Scientist: The target is a lipase domain-containing protein from Chromadorea.

Target sequence: MVDMKCGYIKQVRYMIQVVAAFTHRKVDVIGYSLGSPIARKAILGGACVDTGENLGPSLTGLIDTYVSVAGANRGSFLCALPFPGACNMKNGLSCMSEYIKDINSRPRYEGKYIFSIYGPGDDKVGYRNTCGQLCSQIAGANGEFERPGNHDDVLIKTAALQFKLIDQHAG

Starting minibinder: MKIIIVVLTDKDKAKKVEEYKEEYKDDKKFIILSFTVEGLQPITLNNSPLKVEYDKENNEIKIKRLKDLKK

Computed backbone of the complex, before any changes:
């Protein structure tokens, strides 16, 4: 498990911009696990938390449907104490990190339709973080869908729901 | 038509995503592009009119149209 580096976020931003420009279409984004907070920052824009580098404006207008699957959107329950690395207070998964505060600083930037799929049995991100919040919740989401199973079960076994949300914008 | 970018950080989970993308390979509604952040690795196109490659030497993403996109 890694912290959320500016370089990763720039790559996701570049991918979104190039694909949208080449295809002349909005894109849909699915963020799996750590891919969700990384993709959310890529869409949000602004300054990278670790380096201060300005990414540019939000990419919200390029995103039709955003789906988080078992996403560490509010941090991980495993980060009860900040440590160097994945749980650090800057760009790590502590619920109190600058990164987690930044990506949750305003709602509804992730796309036109925003969904989160997660479950109470998640053994890696967790269900509730040490700040008492639902780890995978995205403020202002159009829908939340809880599913049984552990972290990997939610990622692997919800493919039909993921594509239905993108296709139909409903569960 | 939907163009889906799947953002991952774990290559083992990317393999699982490829398995269920294979299940949907004949559904022409979806073009699915997997992007594994950690590796900057080639983006897999499944049943897609696009070929997307990462040119590691030039740090560029290259897109080629294999066939016309439907409107």

All structures and binding outcomes here are computed predictions, not measurements.

What does I63F do in the binder's fourth strand?

Colleague: Predicted affinity stays about level. The isoleucine rests against the target's helical V18, V19 and F22. Phenylalanine keeps V19 and trades the other two for M15, apparently an even exchange of hydrophobic contacts. The starting design stays.

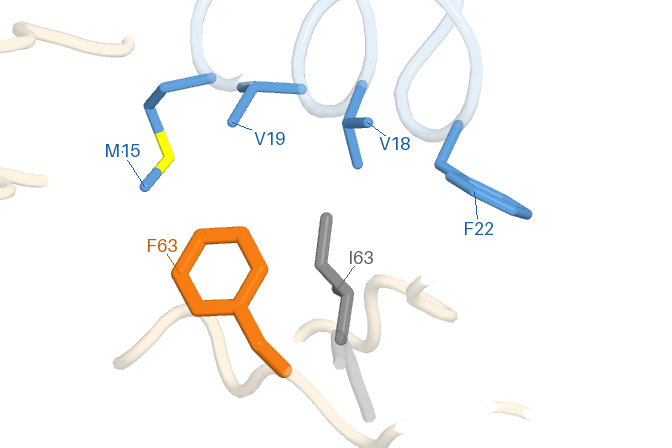
I63F near target M15, V18, V19 and F22, with the old side chain gray, the new one orange and target residues blue. The close-ups each come from a single predicted structure, whose polar contacts are dashed; the text follows the consensus of the predictions, so the two can differ.

Scientist: What about I4V+K21Y, in the first strand and first helix?

Colleague: Predicted affinity rises sharply, making this the best design so far. Valine keeps the isoleucine's contacts with target I30, F163 and I166. The lysine has no lasting partner, whereas tyrosine hydrogen-bonds to target Y32 and Q162 and lies against A159 and F163. A ring with a polar tip plausibly suits that mixed surface, though this candidate doesn't separate the swaps.

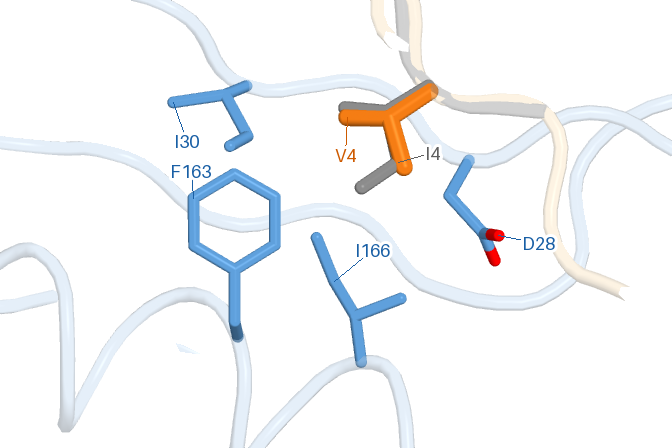
I4V beside target D28, I30, F163 and I166.

Scientist: With both carried forward, how does K16L fare in the helix?

Colleague: It is a poorer predicted binder and is dropped. Leucine reaches target I156, where lysine has no stable contact, and binder K13 gains a salt bridge to target D152. Binder Y20 shifts from target L155 to A159. These contacts don't clearly explain the decline.

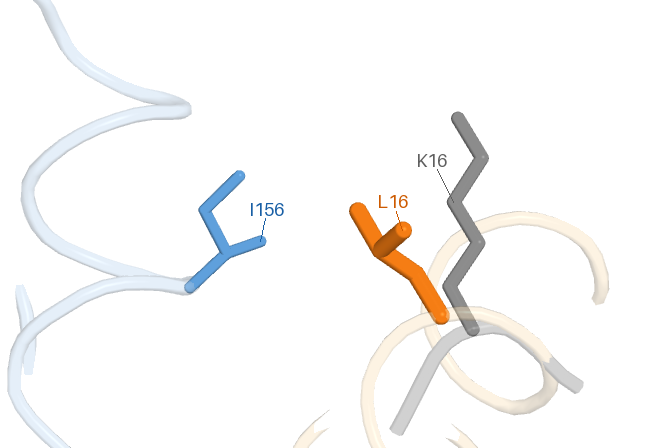
K16L with target I156.

Scientist: And P42S+I61V, in a loop and the fourth strand?

Colleague: Predicted affinity falls, so neither is kept. Serine gives up the proline's contact with target M15. Valine still meets target Y14 and M15 and adds V18, but the backbone hydrogen bond to Y14 disappears. Thinner hydrophobic cover over M15 or the missing bond could be responsible.

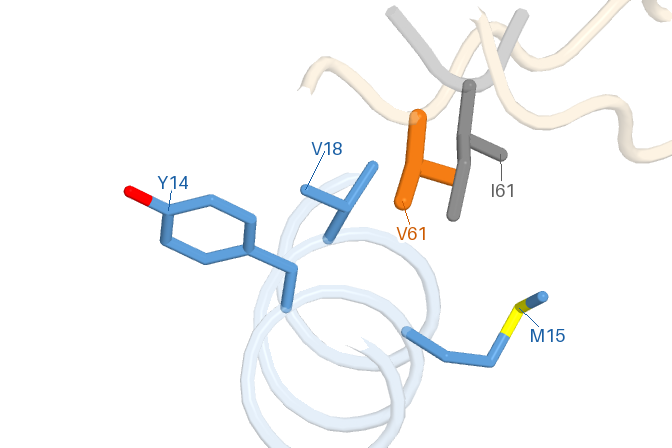
I61V alongside target Y14, M15 and V18.

Scientist: What happens with Y20K in the helix?

Colleague: Predicted affinity hardly moves, and tyrosine stays. Its ring touches target Y32, L155 and I156, while lysine retains only I156. Gains elsewhere may compensate, including a salt bridge from binder K13 to target D152 and a hydrogen bond from binder Y24 to the backbone of target A160.

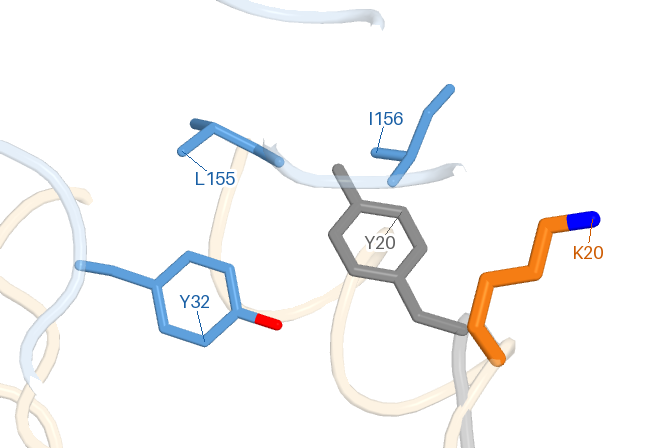
Y20K near target Y32, L155 and I156.

Scientist: Back on the fourth strand, what does I63Y give?

Colleague: A poorer predicted binder, so isoleucine remains. Tyrosine holds target V18 and F22 but loses V19, which both isoleucine and phenylalanine reach. That contact may matter, or the hydroxyl may sit badly on this nonpolar patch.

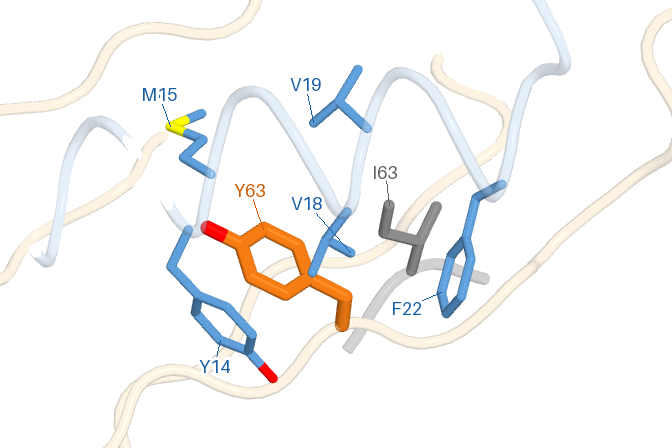
I63Y among target Y14, M15, V18, V19 and F22.

Scientist: How about Y24M, in the loop after the helix?

Colleague: Predicted affinity falls steeply, and the swap is discarded. Tyrosine spans target A159 and F163, but methionine reaches only F163. Nearby, binder Y20 loses target Y32 and L155 while gaining A159. The rigid ring may brace this region in a way a flexible chain cannot.

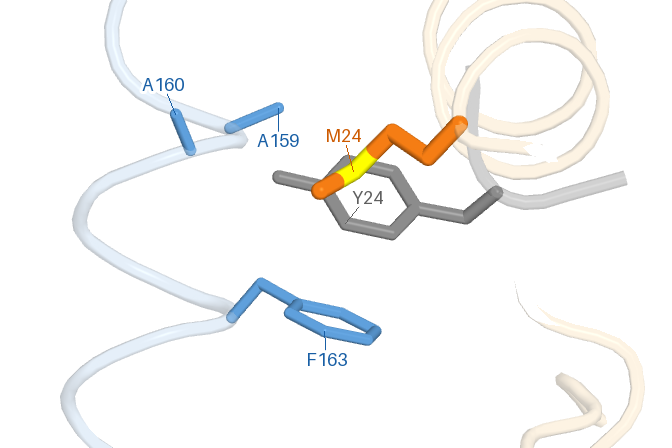
Y24M beside target A159, A160 and F163.

Scientist: What comes of I32Y+E60R, in the second and fourth strands?

Colleague: This candidate is a poorer predicted binder and is set aside. Binder I32 leans on target F163, whereas its replacement finds no steady partner, and binder V4 and F30 lose F163 too. Position 60 only grazes target Y14 with either charge. Disturbed packing around F163 seems the likelier cause, although neither swap is tested alone.

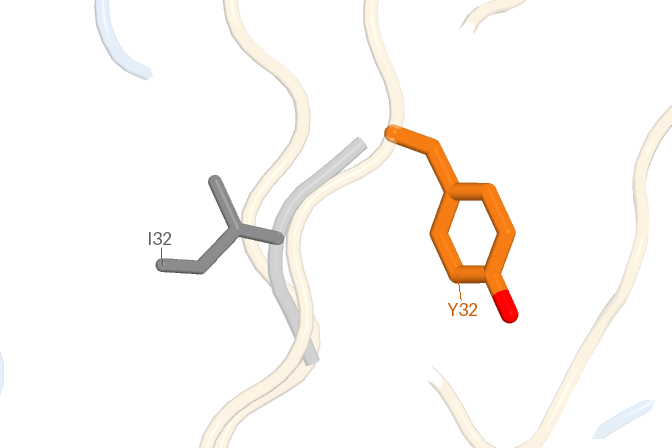
I32Y, with the old binder overlaid on the new pose and no target residue near enough to draw.

Scientist: And Y20F in the helix?

Colleague: Predicted affinity falls, so tyrosine stays. Without the hydroxyl, the ring keeps target I156 but loses Y32 and L155. Lysine loses the same contacts at no evident cost, so that alone is no explanation. Perhaps the difference is that phenylalanine brings no gains elsewhere.

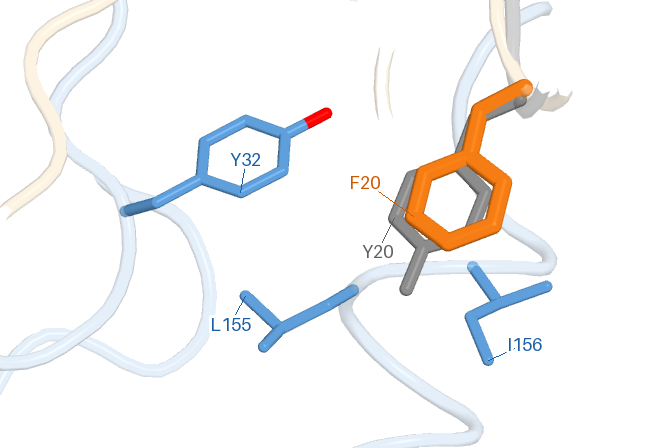
Y20F with target Y32, L155 and I156.

Scientist: What does F35M do in the second strand?

Colleague: It makes a better predicted binder and becomes the best design so far. Methionine touches target Q11, V12 and M15, just as phenylalanine does, while binder E38 gains target Y8 and binder I61 gains target V18. A flexible hydrophobic chain may let the binder settle more comfortably against this helix.

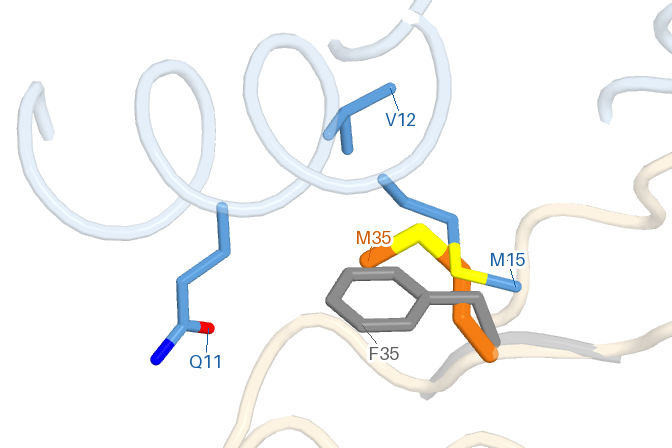
F35M against target Q11, V12 and M15.

Scientist: Building on that, what about K2R in the first strand?

Colleague: Predicted affinity is essentially unchanged, and lysine is retained. Arginine preserves the salt bridge to target D64 and the contact with I166. It adds a salt bridge to target D28 and hydrogen bonds to T65 and the I166 backbone. Such polar bonds compete with water, which may be why they bring no clear benefit.

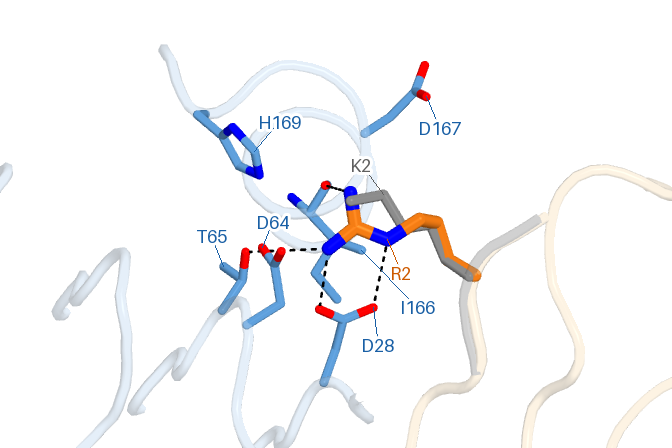
K2R among target D28, D64, T65, I166, D167 and H169.

Scientist: And M1W+I3Y, on either side of that lysine?

Colleague: The result is a much poorer predicted binder, so both are dropped. Tryptophan makes a backbone hydrogen bond to target R25, which methionine only brushes. Tyrosine keeps the isoleucine's contacts with target T23 and R25 and its backbone pairing with D28. Between them, binder K2 loses its salt bridge to target D64. The added bulk may displace the strand's end, but neither swap can be singled out.

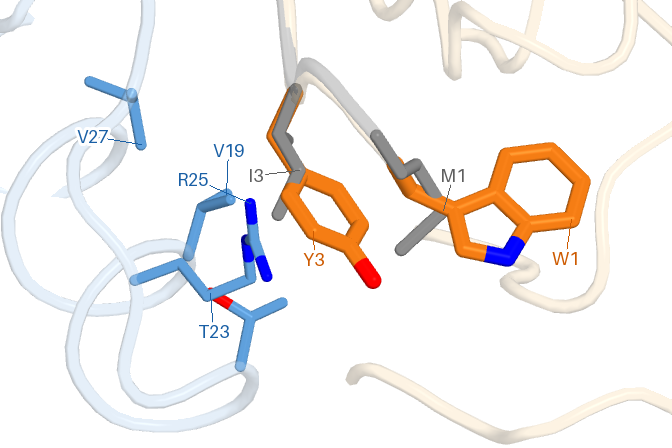
M1W+I3Y near target V19, T23, R25 and V27.

Scientist: How does the loop swap L40S fare?

Colleague: Predicted affinity falls, and serine is not adopted. Leucine lies against target Q11, whereas serine has no consistent contact, and binder I61 also loses target V18. Serine is probably too short and polar to cover this part of the helix.

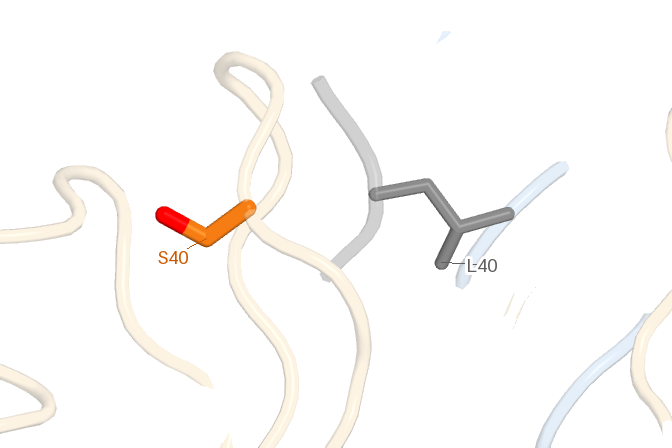
L40S, with the old binder superimposed on the new pose and no target residue within drawing range.

Scientist: What does Y21V do in the binder's first helix?

Colleague: It gives a poorer predicted binder, so tyrosine is kept. The tyrosine hydrogen-bonds to target Y32 and Q162 and rests on A159 and F163, while valine holds on to none of them. Binder Y20 picks up a hydrogen bond to target Q162 and binder K16 a salt bridge to target D152, but these apparently don't make up the loss. This suggests that the tyrosine's reach and polar tip contribute to the earlier gain from I4V+K21Y.

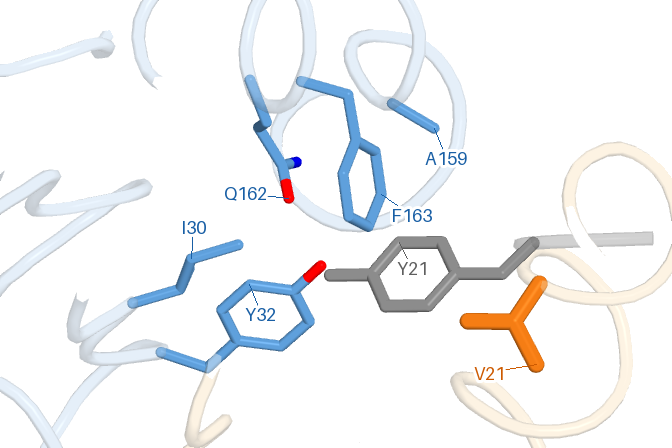
Y21V near target I30, Y32, A159, Q162 and F163.

Scientist: What about reversing a charge on the fourth strand with K64E?

Colleague: There is no real change in predicted affinity, so lysine stays. Either residue merely skims target F22, which suggests that charge matters little at this peripheral position.

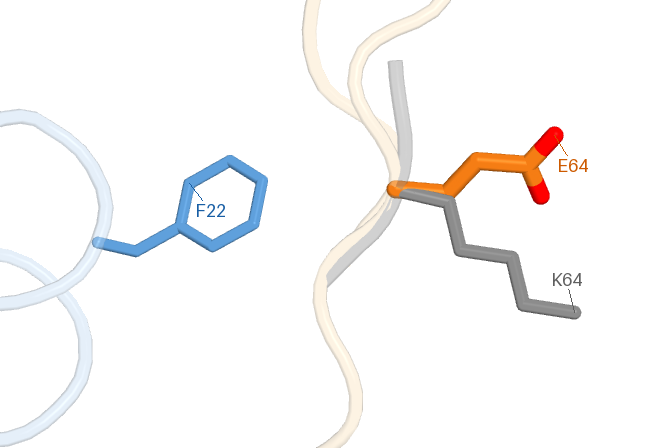
K64E beside target F22.

Scientist: And L40F in the loop?

Colleague: Predicted affinity rises, and this is now the best design so far. Phenylalanine keeps the contact with target Q11 and extends to Y14. The order of serine, leucine and phenylalanine suggests that a broader hydrophobic surface suits this spot.

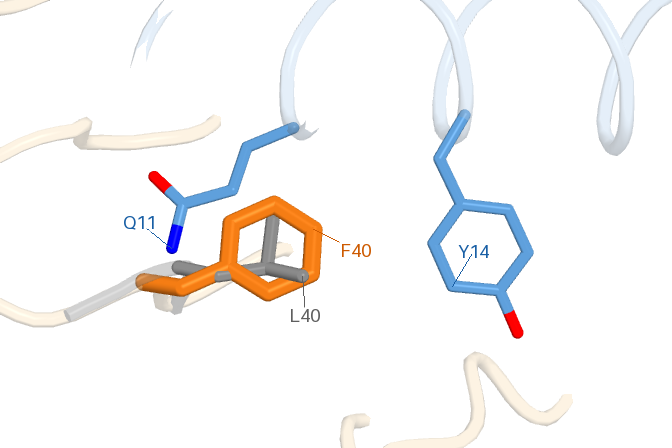
L40F with target Q11 and Y14.

Scientist: From there, what does T9Y+I63V do, in the loop after the first strand and in the fourth strand?

Colleague: It yields a poorer predicted binder, and neither swap is kept. Threonine touches only target L34, while tyrosine adds V2, Y8 and I38. Valine retains target V18 and F22 but loses V19. That echoes I63Y, though the bulkier residue at position 9 could also be at fault.

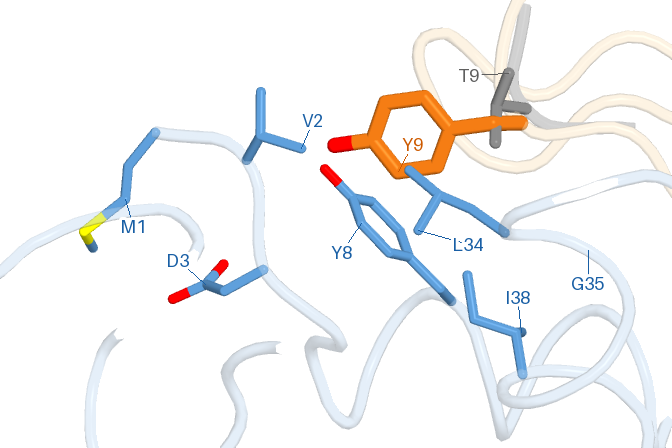
T9Y among target M1, V2, D3, Y8, L34, G35 and I38.

Scientist: What happens with V4Y in the first strand?

Colleague: Predicted affinity falls a long way, so valine stays. Both residues touch target I30, F163 and I166. However, binder Y20 loses target Y32, binder F30 loses target I166, and binder K13 comes near the similarly charged target K124. The large ring probably crowds a site that accommodates valine or isoleucine.

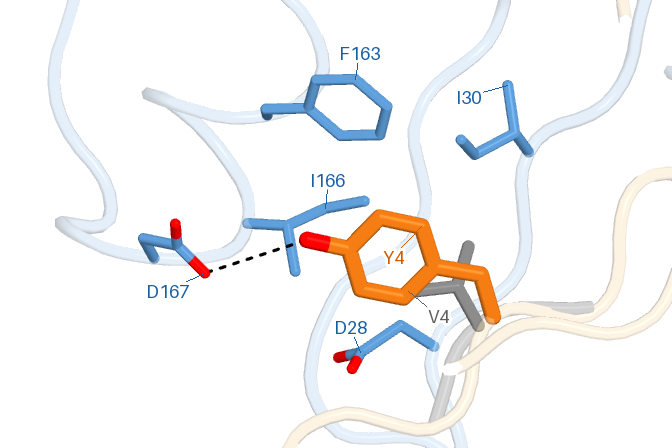
V4Y near target D28, I30, F163, I166 and D167.

Scientist: Which design comes out best overall?

Colleague: The one carrying I4V+K21Y+F35M+L40F. It is a far better predicted binder than the start, with a confidently modelled interface.

Final sequence: MKIVIVVLTDKDKAKKVEEYYEEYKDDKKFIILSMTVEGFQPITLNNSPLKVEYDKENNEIKIKRLKDLKK

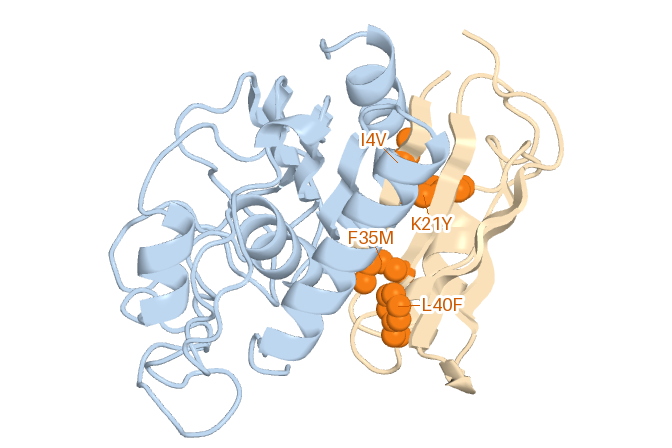
The whole final complex, with the target pale blue, the binder pale orange and side chains that differ from the start as orange spheres.

Scientist: So what does this target want from a binder?

Colleague: The predictions favor a strand whose backbone pairs with target D28, I30 and Y32, with compact, branched hydrophobic residues at binder positions 3 to 7. On one side, binder V4, Y21, Y24, F30 and I32 surround target F163. Tyrosine is favored at 21, where it both packs and hydrogen-bonds, and at 24, where its ring spans target A159 and F163.

On the other side, the target helix from Q11 to F22 favors hydrophobic cover: flexible methionine at binder position 35, an aromatic ring at 40, and a nonpolar side chain at 63 that reaches target V19.

The predictions argue against a bulky ring at binder position 4, phenylalanine at 20, and smaller side chains at 21, 24 or 40. Extra contacts alone are no guarantee, and more polar bonds at position 2 or a reversed charge at 64 leave predicted affinity about where it is.